# Mutating a nanobody against a HicB-like antitoxin domain

Target, a HicB-like antitoxin domain-containing protein from Hyphomicrobiales: MPFAHAVLHEENGAFGISFPDFPGCITGADSEEEAIRKADEVLTFHVGGMLEDGEVLPVRRSLRELLADPETREALSDGVLFLARYELPRKSIRINISMDETLIEAIDRAAEHANQSRSGFLADAARQRIRDLLKAE

Starting nanobody (VHH): QVQLVESGGGLVQAGGSLRLSCAASGSIFIDVFNGWYRQAPGKQRELVATIFNSGSIKYADSVKGRFTISRDNAKNTVYLQMNSLKPEDTAVYYCRHFIGNGYKFKVYWGQGTQVTVSS

Co-folded model of the target and the binder:
């Protein structure tokens, strides 16, 4: 299971986590323990989204390389470094779902406009919703 | 700078409902989590409900089943639907946003909105 460097910050009783090698991937909570537990899940979702979008994963820098980066040194001036784990996407599995018939028709029309299958459209929509919930935009 | 504007407070009879809104404006990067806190006279400020960008939601035990937190990302607004209100819910309600930009994080508080529940 691969690892990435993460930085834990505290600000007025709230805890934030950022990932220097994965800009835009952040999470947080009202407790240190909860924030750290969320780090692995958020990173896994972020990596999965990058791969689904056809992005190449960043090269994970060594600690020495990170400490040479001025932005990383600034983050560590009031943050603490730790390691988070993430999982790479696995194979597709088949699932059965039930939905309103009118909604399914609308989904099929939208998927056709986007040159996608029904399952491809649904996967993209779900991934976008998860991204929205896990990080602000 | 981020500014928070709370609205929706007021006077309501026990058993009634109110919907609080907290709209965030200004330079907003990533809104990591949002929540509502309340402070009754002579008491410490307490958590009411929190919604995280992960989709997780937490409620105080005293409001579970009566209050619902939700979020409209397009409007940068968080809501608290308060049903079955009791006199014990009387307090100033504050919204809180935790916002980050990858390397820096900041907590913002609203100025508060009064909720008064009469018997």
């Amino acid at each position: 299971m691969p690892f990435a460097h993460a930085v834990l910050h505290e600000e007025n009783g709230a805890f934030g986590i950022s990932f220097p090698d994965f800009p835009g991937c952040i999470t947080g909570a009202d407790s240190e323990e909860e924030a750290i537990r969320k780090a692995d899940e958020v990173l896994t979702f972020h990596v999965g989204g990058m791969l689904e979008d056809g992005e190449v994963l960043p090269v994970r820098r060594s600690l020495r390389e990170l400490l040479a980066d001025p932005e990383t040194r600034e983050a560590l001036s009031d943050g603490v470094l730790f390691l988070a784990r993430y999982e790479l996407p696995r194979k597709s599995i088949r699932i059965n779902i039930s939905m309103d018939e009118t909604l399914i028709e609308a989904i099929d029309r939208a998927a056709e406009h986007a040159n996608q299958s029904r399952s491809g459209f649904l996967a993209d929509a779900a991934r976008q919703r998860i991204r929205d919930l896990l990080k602000a935009e | 700078q981020v500014q928070l504007v709370e609205s929706g407070g007021g006077l309501v009879q026990a058993g009634g409902s109110l919907r609080l809104s907290c709209a965030a404006s200004g330079s907003i990067f990533i809104d990591v989590f949002n929540g509502w806190y309340r402070q009754a006279p002579g008491k410490q400020r307490e958590l009411v409900a929190t919604i995280f960008n992960s989709g997780s939601i937490k409620y105080a035990d005293s409001v579970k089943g009566r209050f619902t937190i939700s979020r409209d990302n397009a409007k940068n607004t968080v809501y608290l639907q308060m049903n079955s209100l009791k006199p014990e819910d009387t307090a100033v309600y504050y919204c809180r946003h935790f916002i980050g930009n990858g390397y820096k994080f900041k907590v913002y508080w609203g100025q508060g909105t009064q909720v008064t529940v009469s018997s």

The site on the target spans strand residues from His9 to Ser18 and Thr27 to Ala29, loop residues including Asn12, Ile26 and Asp30, and helical residues at Glu34 to Val42 and Glu71 to Ala75.

All structures and binding effects here are computed, and none is measured. Each mutant is built on and compared with the template, meaning the best design so far. Mutations are always in the nanobody, which is numbered sequentially rather than by an antibody scheme.

## K104R

Following K104R, the target is predicted to be bound about as well as by the template. The swap keeps a positive charge in CDR3. Neither version settles into a reliable binding position, so there are no contacts to compare, and Lys104 stays.

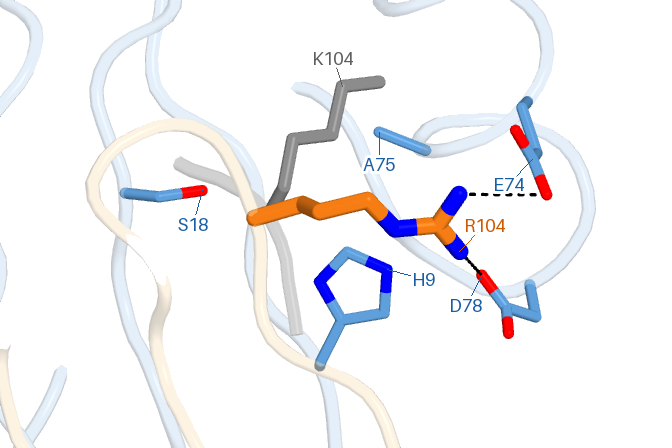
K104R near target His9, Glu74 and Asp78, with the old binder laid onto the new pose (old side chain gray, new one orange, target residues blue). Only one of the repeated predictions is pictured each time, with dashes for its possible hydrogen bonds; the text goes by what most predictions agree on, which may be fewer bonds.

## F105L

The F105L mutant is predicted to bind the target worse. Leucine keeps this CDR3 position hydrophobic but gives up the flat ring, which may matter. With both complexes poorly defined, contacts cannot explain the drop.

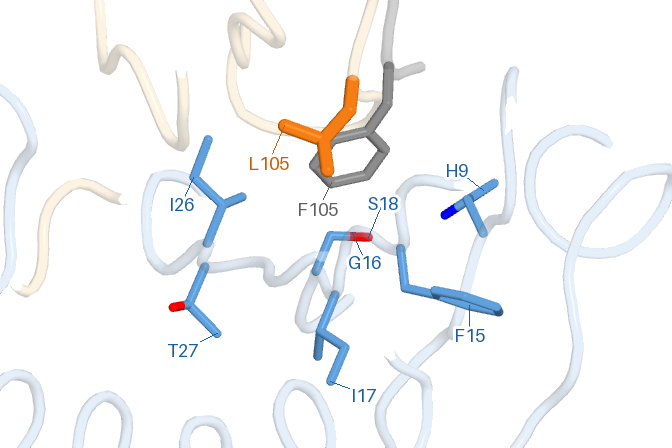
F105L with target His9, Gly16 and Ile17.

## I30S

For I30S, predicted binding is stronger than the template's. The nanobody now takes up a defined position, with Ser30 in CDR1 just grazing target Ile26. So light a contact doesn't explain the gain, though a small polar residue may suit the loop better than a branched hydrophobic one. This mutant becomes the template.

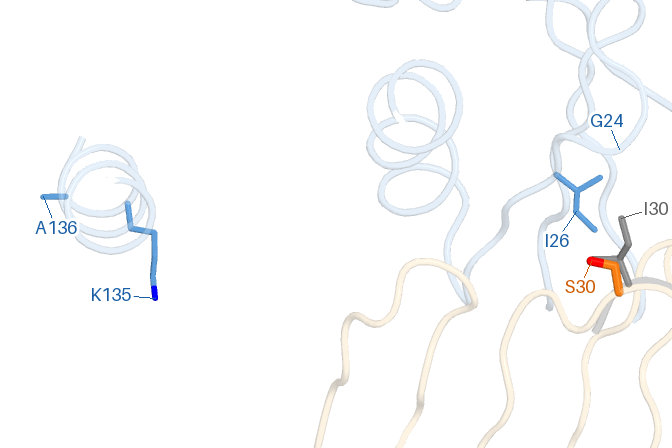
I30S with target Gly24 and Ile26.

## Y103I and F105S

With Y103I and F105S, the target is expected to be bound far worse. In the template's CDR3, Tyr103 rests against target Ser18, Pro20, Glu71 and Ala75, while Phe105 covers His9, Gly16 and Ile17. The mutant cannot be placed reliably. Losing two rings plausibly strips away much of the contact surface, but the blame can't be divided.

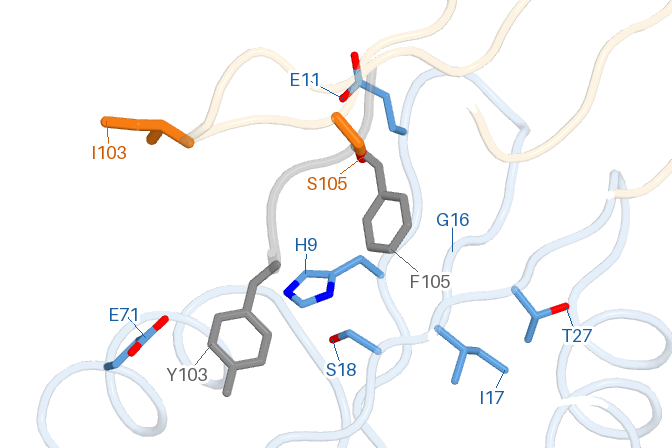
Y103I and F105S laid onto the earlier design's pose, with target His9, Gly16, Ser18 and Glu71.

## F33W and F105I

The F33W/F105I mutant is predicted to bind far worse, and its placement is uncertain. Phe33 in CDR1 normally lies over target Ala14, Gly28, Ala29 and Asp30. Tryptophan may be too large there, and isoleucine may cover the strand around target Gly16 less well than Phe105 does. Either could account for the loss.

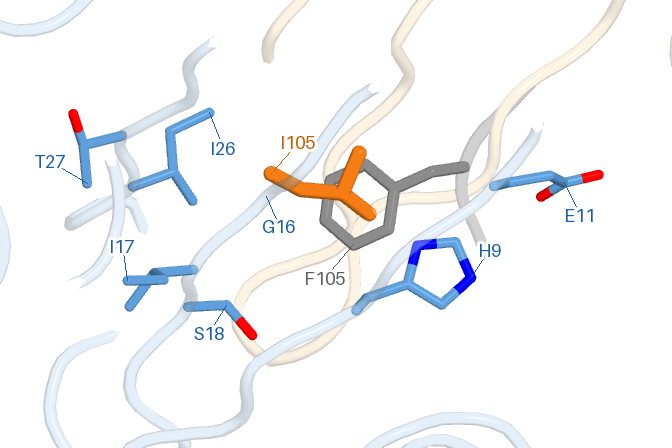
F105I with target His9, Gly16 and Ile17.

## S30Q and F33D

Modelled binding for S30Q with F33D is much weaker than the template's, with no dependable pose. Glutamine lengthens a side chain that only skimmed target Ile26. Aspartate replaces the Phe33 ring with a negative charge near target Asp30, which looks the likelier problem, although the pair doesn't isolate it.

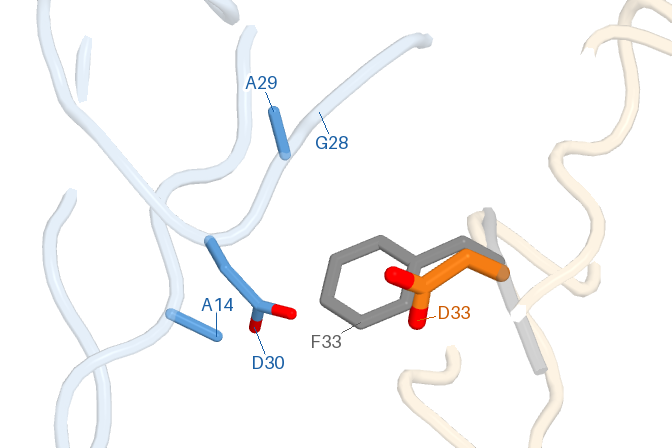
F33D laid onto the earlier design's pose, with target Ala14, Gly28, Ala29 and Asp30.

## F98K

After F98K, the target is predicted to be bound far worse. Phe98 in CDR3 lies along target Glu11, Ala14, Phe15 and Gly16. Lysine could in principle pair with Glu11, yet the mutant has no well-defined complex. I infer that this patch needs broad nonpolar cover more than a complementary charge.

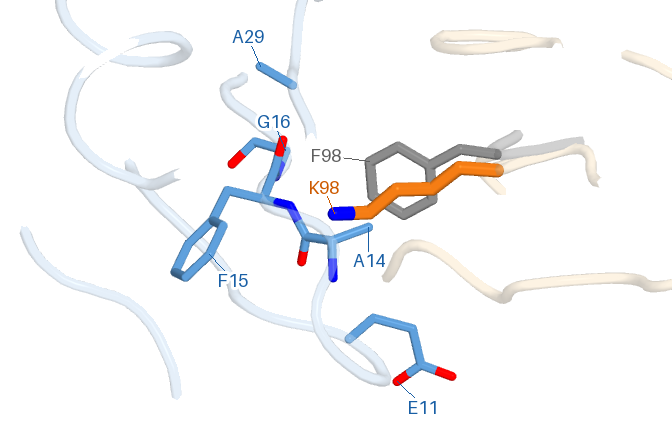
F98K laid onto the earlier design's pose, with target Glu11, Ala14, Phe15 and Gly16.

## K104N

The K104N mutant is expected to bind far worse. The template's Lys104 forms a salt bridge with target Glu74, whereas asparagine is shorter and neutral, and leaves the pose unresolved. A long cationic side chain seems useful here. That fits the earlier tie with arginine, though neither design in that comparison had a clear pose.

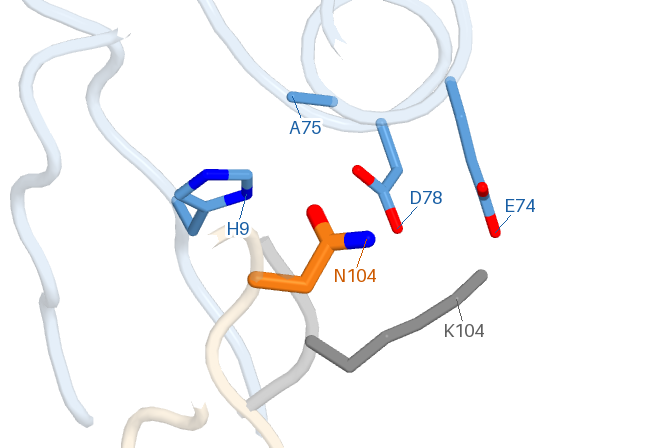
K104N with target His9, Glu74 and Asp78.

## N53L and K58R

For N53L with K58R, computed binding falls far below the template's, and the placement becomes unreliable. In CDR2, Asn53 hydrogen-bonds to the backbone of target Ile26, and Lys58 forms a salt bridge with target Glu34. Leucine's side chain cannot hydrogen-bond, while arginine at least keeps the charge. That points toward N53L without proving it.

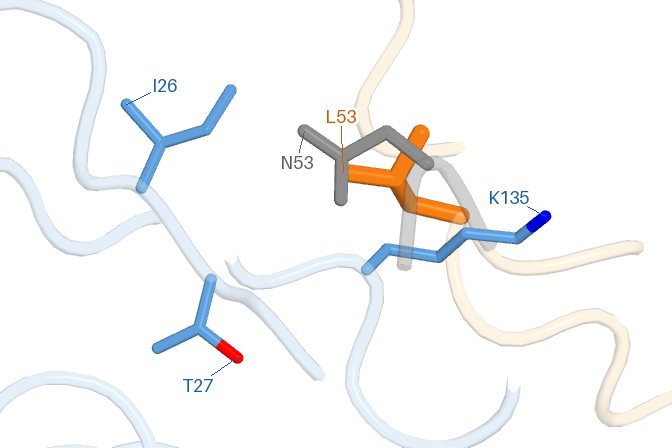
N53L with target Ile26 and Thr27.

## F52E and F98V

Following F52E and F98V, the target is expected to be bound far worse, with no settled pose. Phe52 in CDR2 sits against target Ala29 and Lys38. Glutamate offers that lysine a countercharge but removes the ring, and valine is probably too short to span Phe98's stretch of strand. Both may contribute.

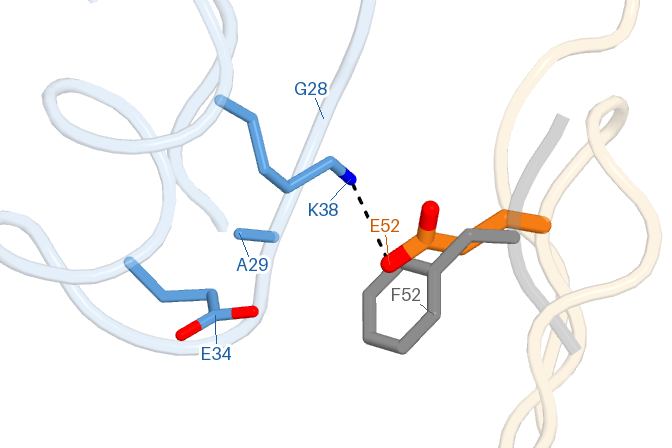
F52E with target Ala29, Glu34 and Lys38.

## F33Y and S54P

The F33Y/S54P mutant is predicted to bind worse and has no reliable placement. Tyrosine adds a hydroxyl to the ring lying over target Gly28 and Ala29. Ser54 makes no lasting contact with the target, but proline restricts the backbone and could reshape CDR2. The two effects can't be separated.

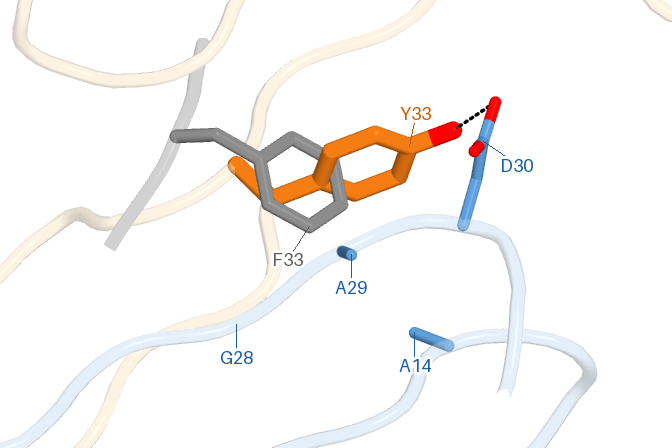
F33Y with target Ala14, Gly28, Ala29 and Asp30.

## G102K and F105Y

Predicted binding for G102K with F105Y is weaker than the template's, and the complex is ill-defined. Gly102 in CDR3 only brushes target Ser18 and Ile26, and lysine brings bulk and less backbone freedom. Tyrosine keeps the ring at 105 but adds a polar group to the contact with target His9, Gly16 and Ile17. Either change may fit poorly.

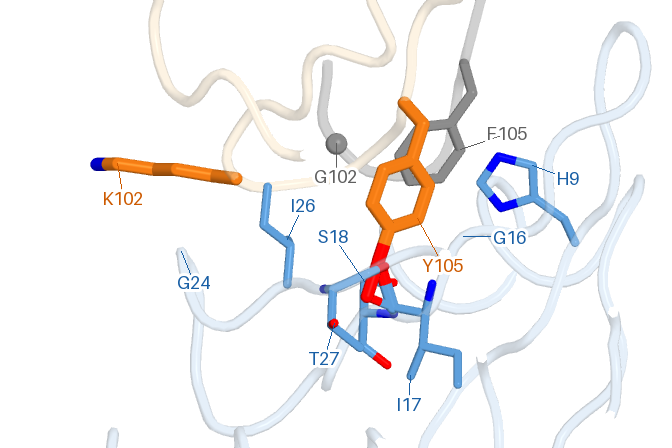
G102K and F105Y with target His9, Gly16, Ser18 and Ile26.

## F52Q

With F52Q alone, the target is predicted to be bound far worse. The ring against target Ala29 and Lys38 is gone, and so is any clear pose. Glutamine is neutral, so this drop needs no added charge. Together with the glutamate mutant, it suggests that the aromatic surface is what counts.

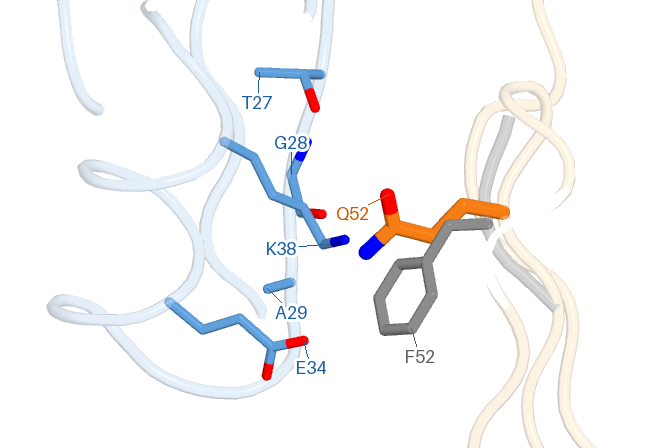
F52Q laid onto the earlier design's pose, with target Ala29, Glu34 and Lys38.

## V32Y and K58H

The V32Y/K58H mutant is expected to bind far worse and cannot be positioned with confidence. Val32 in CDR1 nestles against target Ile26, Thr27 and Gly28, where tyrosine may not fit. Histidine, shorter than lysine and mostly neutral, is unlikely to keep the salt bridge to target Glu34. Neither mutation is tested alone.

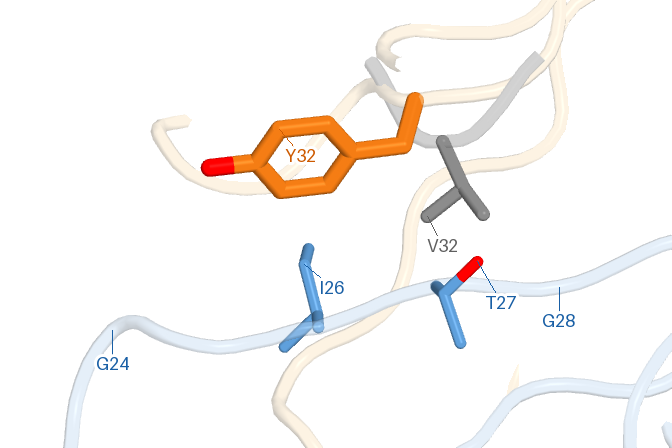
V32Y laid onto the earlier design's pose, with target Ile26, Thr27 and Gly28.

## Y103E

For Y103E, modelled binding is much weaker than the template's, again without a defined pose. Glutamate gives up the ring's contacts with target Ser18, Pro20, Glu71 and Ala75, and brings a negative charge toward an acidic helix. Repulsion may contribute, but ring loss is what it shares with the isoleucine mutant.

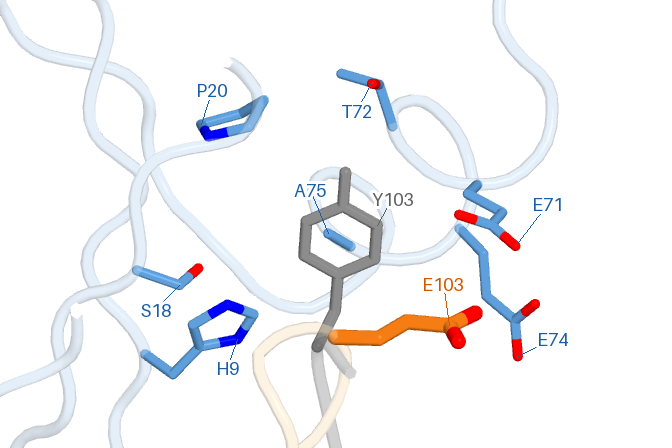
Y103E with target Ser18, Pro20, Glu71 and Ala75.

## V107D

Following V107D, the target is expected to be bound better. Val107 in CDR3 touches target Glu11 and Asn12. Aspartate drops the Glu11 contact but stays against Asn12 and hydrogen-bonds to it, so a polar partner seems to suit this loop.

Elsewhere, nanobody Tyr103 gains contact with target His9 and a hydrogen bond to Glu74, while nanobody Arg96 loses its salt bridge to target Asp30. The gain may therefore partly reflect a wider adjustment. This mutant is the new template.

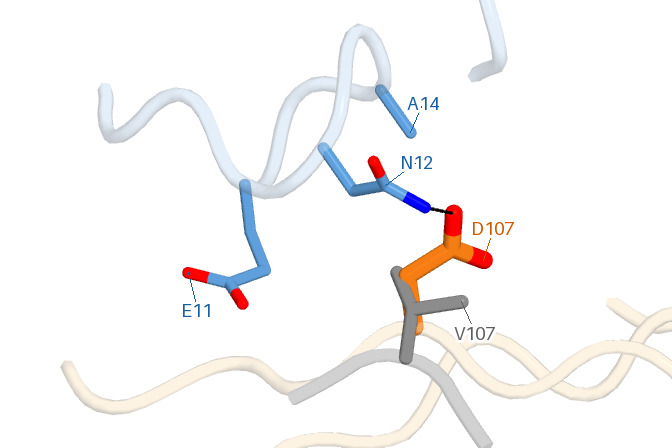
V107D with target Glu11, Asn12 and Ala14.

## N53S

The N53S mutant is predicted to bind far worse. Serine loses Asn53's hydrogen bond to the target Ile26 backbone and makes no stable contact of its own. Nanobody Val32 also loses touch with Ile26, and Tyr103 with target His9. Serine is presumably too short and leucine lacked the polar group, so Asn53 appears to supply both reach and hydrogen bonding.

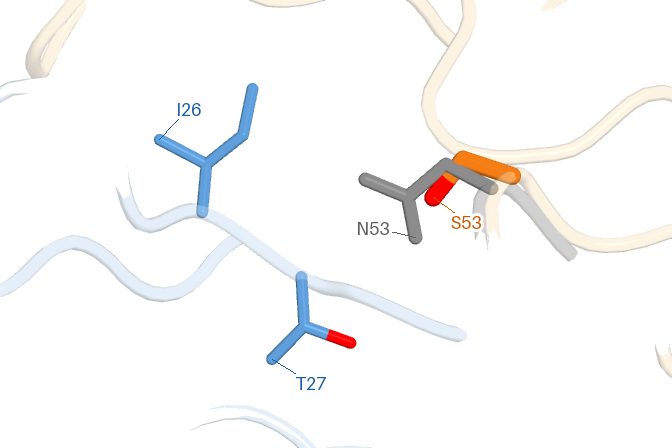
N53S with target Ile26 and Thr27.

## F52Y and S54D

For F52Y with S54D, predicted binding is stronger than the template's. Tyr52 keeps the ring against target Ala29 and Lys38. Where Ser54 had no lasting partner, Asp54 forms a salt bridge with target Lys38 and touches Val42, though it also sits near the like charge of Glu41. The salt bridge is a plausible source of the gain, but neither mutation is isolated. Both are kept.

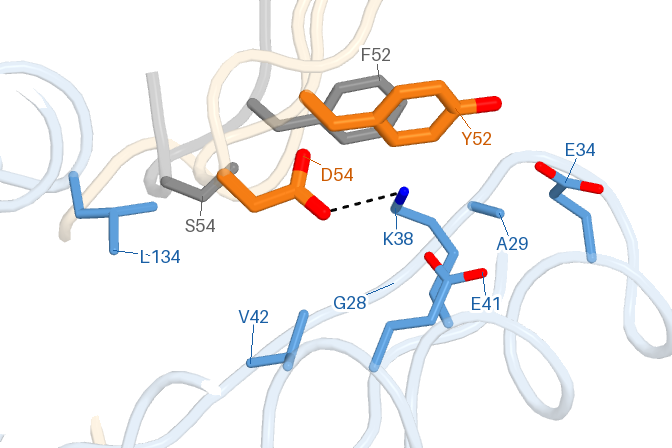
F52Y and S54D with target Ala29, Lys38, Glu41 and Val42.

## The resulting design

The best design overall carries I30S, F52Y, S54D and V107D. It is predicted to bind far better than the starting nanobody, with moderate confidence in the modelled interface.

Final sequence: QVQLVESGGGLVQAGGSLRLSCAASGSIFSDVFNGWYRQAPGKQRELVATIYNDGSIKYADSVKGRFTISRDNAKNTVYLQMNSLKPEDTAVYYCRHFIGNGYKFKDYWGQGTQVTVSS

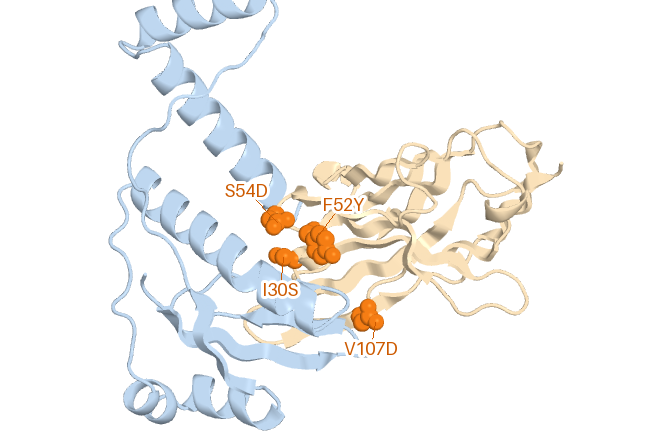
The whole final complex, with the target pale blue, the nanobody pale orange and side chains that differ from the start as orange spheres.

## What this target wants from a binder

The predictions favor aromatic cover over the target's strands, which are rich in glycine and alanine. That means nanobody Phe33 over target Gly28 and Ala29, Phe98 along Glu11 to Gly16, and Phe105 against His9, Gly16 and Ile17. They also favor Phe or Tyr at 52 against target Ala29 and Lys38, and Tyr103 against His9, Glu74 and Ala75. Compact Val32 covers target Ile26 to Gly28, although the evidence for keeping it, like that for Phe33, comes only from double mutants.

Around this core, the models prefer well-placed polar groups: Asn53 to the target Ile26 backbone, Asp107 to Asn12, and Asp54 to Lys38. Nanobody Ser56 and framework Tyr37 add hydrogen bonds to target Lys38 and Asp30, respectively. Serine is preferred over isoleucine at 30. A positive charge at 104 also looks worth keeping, though its salt bridge to target Glu74 is not among the final contacts.

The predictions argue against trading interface rings for aliphatic, polar or charged side chains, even when an opposite charge lies nearby, and against shortening Asn53. Added charge fares best at 54 and 107, where it gains a specific partner without costing a ring.